Scientist: The target is acyl-CoA thioesterase from Nocardioides massiliensis: MIDVDLVQIHFASYFRWMDLAYSRLLADLGHPLPAILADGRGTPVVDAQCTYLSPVGLGDVVDVCSRVERHGRSSYIVRHDFEHAGRAVATGQVTHVWAVLDGSGAMSEPVPDWIAAAAHSTGAGVRA

The starting antibody Fv, numbered sequentially along each chain, is: VH: EVQLQQSGPELVKPGASVKISCKASGYTFTNLYVNWMKQSPEKSLEWIGEIIELFDIITDNQKFKAKATLTVDKSSSTAYMQLKSLTSEDSAVYYCARPLLDYWGQGTSVTVSS VL: DIVLTQSPASLAVSLGQRATISCRASESYGEYPSSYPQWYQQKPGQPPKVLIYAGDRLESGVPARFSGSGSGTDFSLNIHPVEEDDIAMYFCQQDNGEGMTFGGGTKLEIK

All structures and binding effects here are computed, not measured, and may be mistaken.

What does D to Y at position 102 do, in CDR3 of VH?

Colleague: It is expected to hurt badly. The aspartate only grazes target R70, yet with tyrosine the antibody has no reliable placement. Losing a negative charge near that arginine, or adding bulk, may matter, but so faint a contact hardly explains the effect.

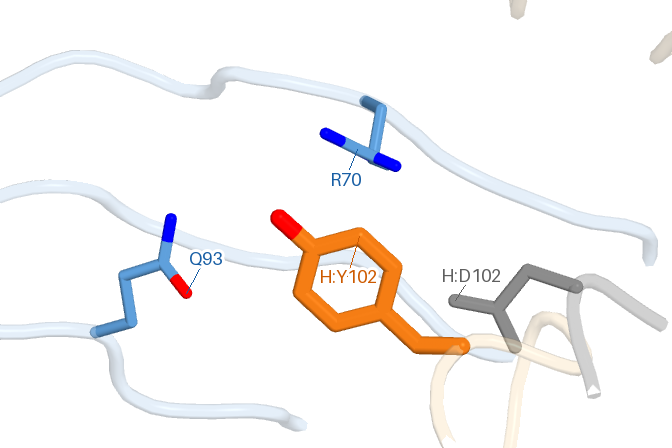
VH D to Y at position 102 near target R70 and Q93, with the old side chain gray, the new one orange and target residues blue. Throughout, dashed lines are the polar contacts of just the one model drawn; the text goes by what most predictions agree on, which may be fewer bonds.

Scientist: What about T to A at position 30 of VH, with Y to E at position 53 of VL?

Colleague: That is a far poorer predicted binder. In the parent, the CDR1 threonine rests against target D47 and the framework tyrosine against R70. Both replacements are smaller and could offer less contact, but the modelled complex is too uncertain to blame either.

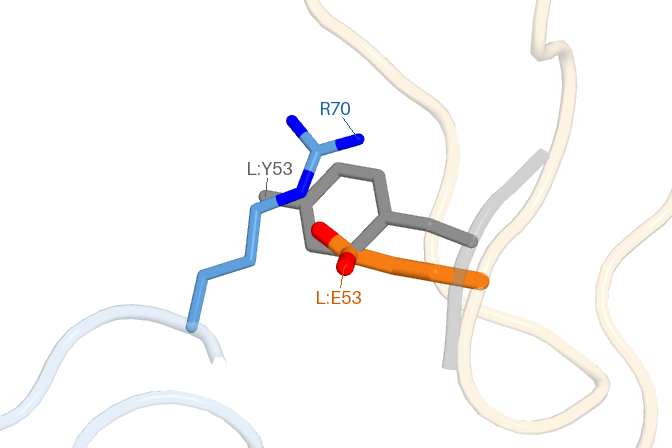
VL Y to E at position 53 beside target R70, with the variant overlaid on the parent's pose.

Scientist: And L to S at position 100, in CDR3 of VH?

Colleague: Binding is predicted to be weaker. Leucine lies against target R70, H71 and I77, whereas serine only brushes R70, S75 and I77. VL S34 also loses its backbone hydrogen bond to H71. A small polar group probably leaves this patch underfilled, despite new contacts between VH T59 and target R73.

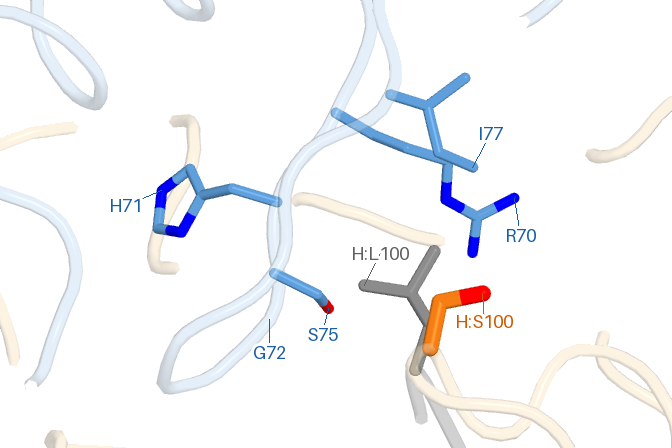
VH L to S at position 100, with target R70, H71, G72, S75 and I77.

Scientist: Suppose we combine T to L at position 30 of VH and S to G at position 34 of VL?

Colleague: The pair is expected to hurt. The CDR1 serine hydrogen bonds to target H71 and the A116 backbone, and touches A119 and H120; glycine keeps none of this. Leucine gives up the threonine's contact with target D47 and scarcely reaches V46. Hydrogen bonds from neighboring VH N31 and VL S35 also vanish, so either mutation could be responsible.

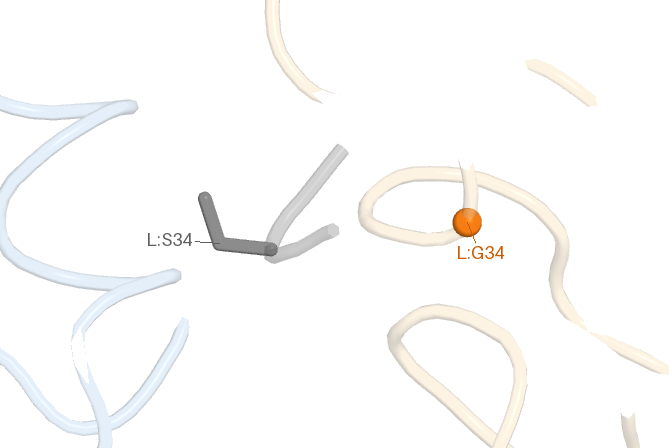
VL S to G at position 34, with the parent overlaid on the variant's pose.

Scientist: How does N to G at position 96 fare, in CDR3 of VL?

Colleague: It is predicted to bind more tightly and becomes the parent. Neither residue holds a contact with the target, so the effect looks indirect, perhaps through glycine's backbone freedom. VH E50 gains a hydrogen bond to target S74, VL Y36 meets H120, and an unfavorable approach between VL E31 and target D113 disappears. VH F55 shifts from A106 to V46, while VH N31 loses its backbone bond to V46.

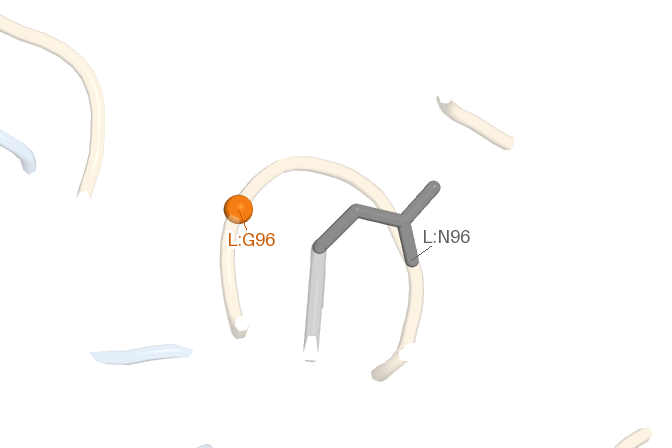
VL N to G at position 96, with no target residue close enough to draw.

Scientist: Next, F to P at position 55 of VH, with Y to K at position 53 of VL?

Colleague: Predicted binding is about the same, so the parent stays. The CDR2 phenylalanine covers target P44, V45 and V46, while proline reaches only P44. Lysine still lies against target R70, but brings like charges together. R70 swaps its salt bridge from VL E59 to VH D102, and VH I52 picks up V46, which may compensate.

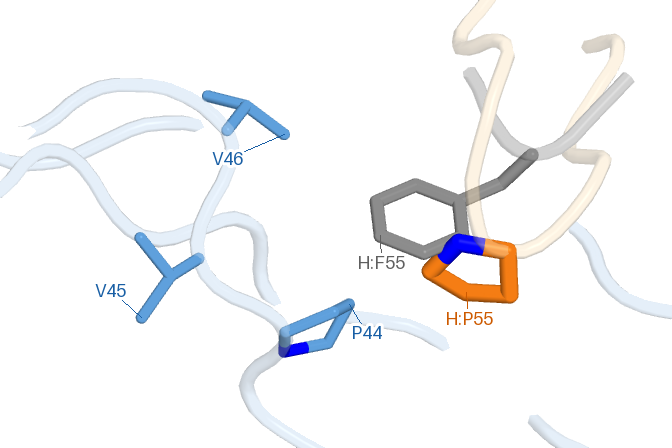
VH F to P at position 55, with target P44, V45 and V46.

Scientist: What of Y to Q at position 33 of VH, plus D to P at position 95 of VL?

Colleague: Little change is expected, and neither is kept. The CDR1 tyrosine contacts target V46, S75 and V97 and hydrogen bonds to S74; glutamine offers just a bond to S75. In CDR3, proline loosens the aspartate's contact with target G72 and R73. New contacts from VH L54 to V46, and VL Y29 to V111 and D113, may offset this.

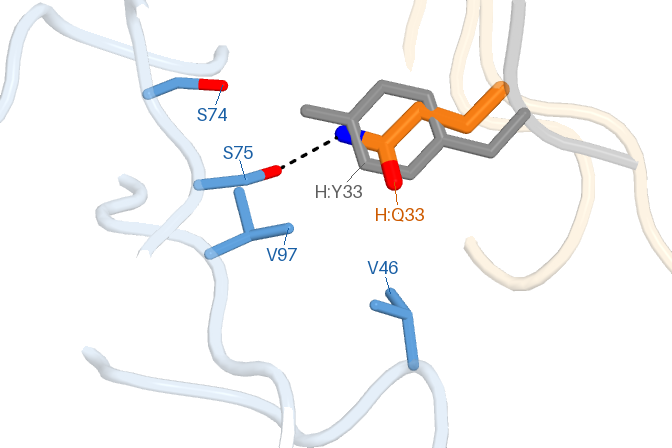
VH Y to Q at position 33, with target V46, S74, S75 and V97.

Scientist: And L to F at position 100 of VH, with E to D at position 98 of VL?

Colleague: This is a better predicted binder, and both mutations carry forward. Phenylalanine keeps leucine's contacts with target R70, H71 and I77 and adds G72, S75, Y76 and T95. The VL CDR3 residue is marginal, skimming target R73 and P110 before and only P110 after. The broad ring filling the patch is the likelier cause, though this variant does not isolate it.

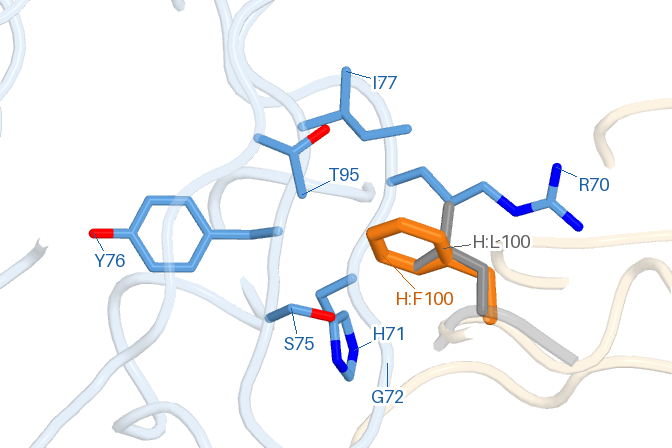
VH L to F at position 100, with target R70, H71, G72, S75, Y76, I77 and T95.

Scientist: Then F to L at position 55 of VH, with D to Y at position 98 of VL?

Colleague: Together they are expected to help, giving a new parent. Leucine retains target P44 and V46 and trades V45 for V97, so its branched shape may suit this hydrophobic surface. Tyrosine makes no lasting contact where aspartate brushed P110. VL Y29 also gains a hydrogen bond to the target's D113 backbone. The credit cannot be divided.

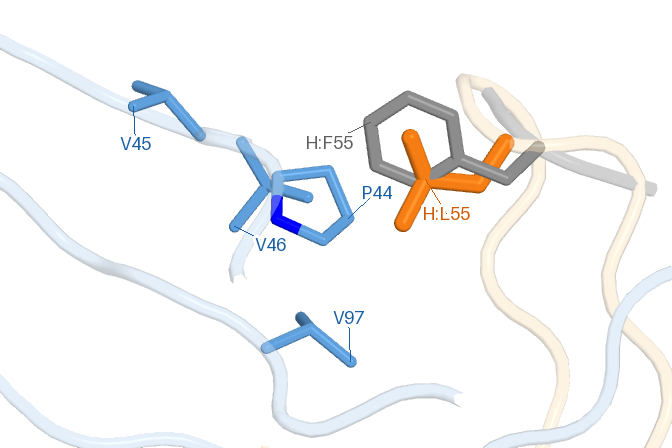
VH F to L at position 55, with target P44, V45, V46 and V97.

Scientist: In CDR1 of VL, what about Y to F at position 29 and G to S at position 30?

Colleague: Predicted binding hardly moves, and the parent stands. Tyrosine hydrogen bonds to the target backbone at V111 and D113 and rests on P112 and D113, which glycine also grazes. Neither replacement engages the target steadily, so these contacts appear dispensable.

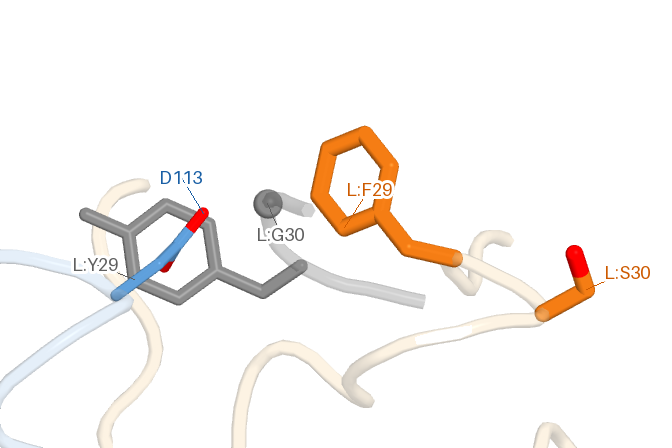
VL Y to F at position 29 and G to S at position 30 near target D113, with the parent overlaid on the variant's pose.

Scientist: How about T to S at position 59 of VH, and Y to Q at position 36 of VL?

Colleague: It is a comparable predicted binder and is not retained. Serine keeps the hydroxyl and both of threonine's hydrogen bonds to target S108, suggesting the methyl group adds little. Glutamine loses most of the tyrosine's contact with target H120, without evident cost.

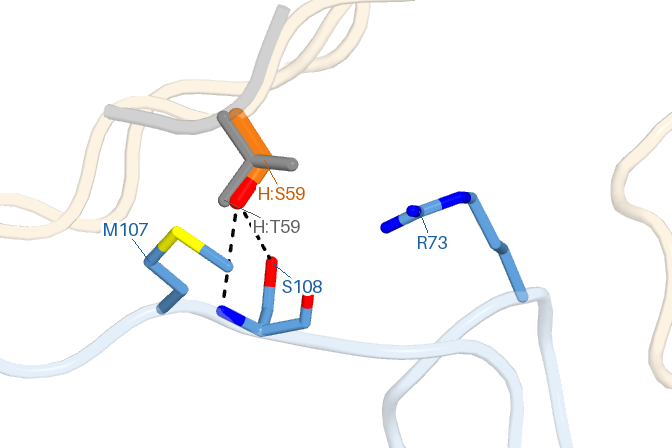
VH T to S at position 59, with target R73, M107 and S108.

Scientist: Within VL, what do G to H at position 30 and Y to E at position 53 do?

Colleague: They are expected to be neutral, leaving the parent in place. Histidine loses glycine's faint touch on target D113, and neighboring VL Y29 loses its backbone bonds. Glutamate still lies against target R70, an opposite charge, but drops tyrosine's hydrogen bond to E69. So its earlier poor showing may reflect the accompanying VH mutation or the different parent.

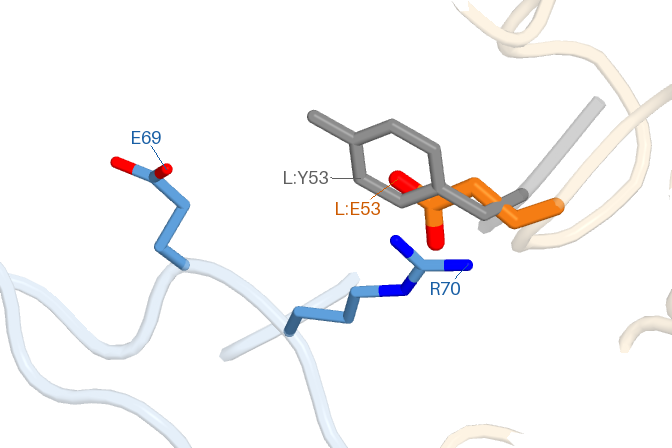
VL Y to E at position 53, with target E69 and R70.

Scientist: Also in VL, Y to K at position 29 with Y to Q at position 53?

Colleague: Predicted affinity is essentially unchanged, so neither carries forward. Lysine abandons the tyrosine's contacts with target V111 through D113. Glutamine stays against R70 and hydrogen bonds to it instead of E69. A new salt bridge from VH D102 to R70, and a backbone bond from VL G97 to D113, may balance the losses.

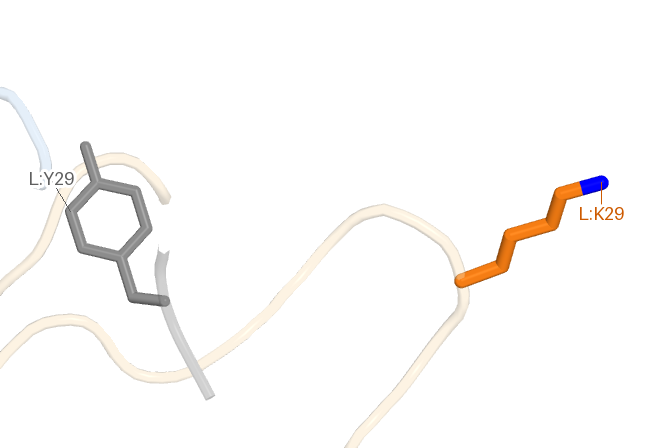
VL Y to K at position 29, with the parent overlaid on the variant's pose.

Scientist: What happens with P to R at position 99 of VH, and Y to K at position 53 of VL?

Colleague: The variant is predicted to bind more weakly. Proline only skims target G72, R73 and S75, while arginine reaches T95 and forms a salt bridge with D47. However, lysine puts positive charge beside target R70, which loses its bridge to VL E59, and VH F100 loses target Y76. Lysine was tolerated in an earlier pairing, so replacing the rigid CDR3 proline may contribute.

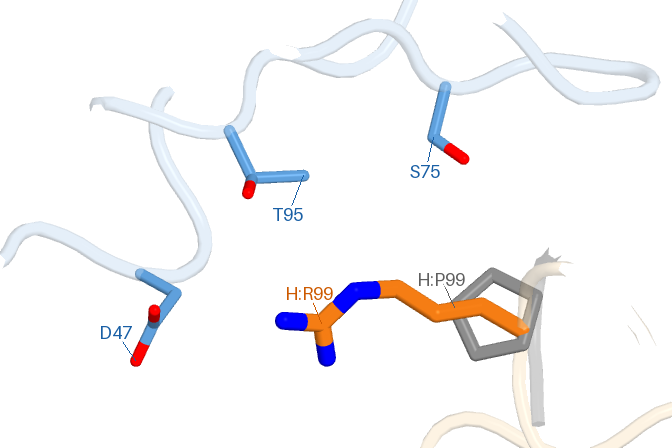
VH P to R at position 99, with target D47, S75 and T95.

Scientist: And F to Q at position 100 of VH?

Colleague: That is a poorer predicted binder. Glutamine keeps target R70 and I77 and hydrogen bonds to S75, but surrenders H71, G72, Y76 and T95. As with serine, a polar side chain seems unable to replace broad nonpolar contact.

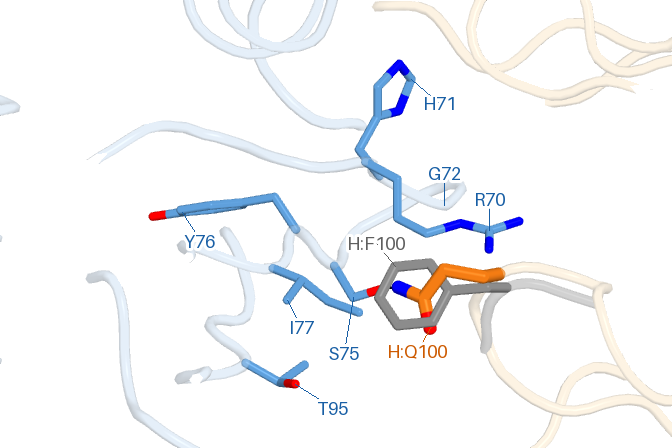
VH F to Q at position 100, with target R70, H71, G72, S75, Y76, I77 and T95.

Scientist: What about R to I at position 57, in CDR2 of VL?

Colleague: No real change in binding is predicted, and the parent remains. Arginine hydrogen bonds to the target backbone at E69 and A119, whereas isoleucine makes no stable contact. Those bonds may be worth little because water can replace them.

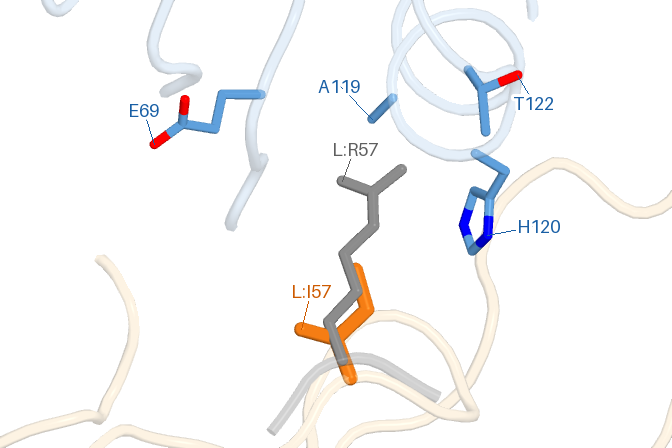
VL R to I at position 57, with target E69, A119, H120 and T122.

Scientist: Which design comes out best overall?

Colleague: The one with F to L at position 55 and L to F at position 100 in VH, plus N to G at position 96 and E to Y at position 98 in VL. It is predicted to bind far more tightly than the start, with a confidently modelled interface: VH: EVQLQQSGPELVKPGASVKISCKASGYTFTNLYVNWMKQSPEKSLEWIGEIIELLDIITDNQKFKAKATLTVDKSSSTAYMQLKSLTSEDSAVYYCARPFLDYWGQGTSVTVSS VL: DIVLTQSPASLAVSLGQRATISCRASESYGEYPSSYPQWYQQKPGQPPKVLIYAGDRLESGVPARFSGSGSGTDFSLNIHPVEEDDIAMYFCQQDGGYGMTFGGGTKLEIK

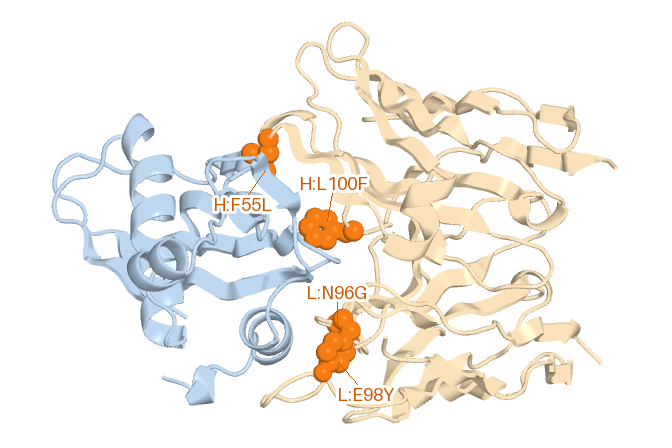
The final complex, with the target pale blue, the antibody pale orange and side chains that differ from the start as orange spheres.

Scientist: So what does this target want from a binder?

Colleague: The predictions favor a large hydrophobic residue at VH 100, with phenylalanine spanning target R70 to G72, S75 to I77 and T95. They favor leucine at VH 55 against P44, V46 and V97, though both choices arrived with partner mutations, and glycine at VL 96, apparently for loop shape.

Around that core, acidic VH E50 and VL E59 pair with target R73 and R70, a hydroxyl at VH 59 bonds to S108, and VH Y33 covers V46 and V97. VL positions 29, 30, 36 and 57 look tolerant, as does 53 in most pairings.

The predictions argue against serine or glutamine at VH 100 and tyrosine at VH 102. They also suggest caution in replacing VH T30, VH P99 or VL S34, although each was only changed alongside another residue.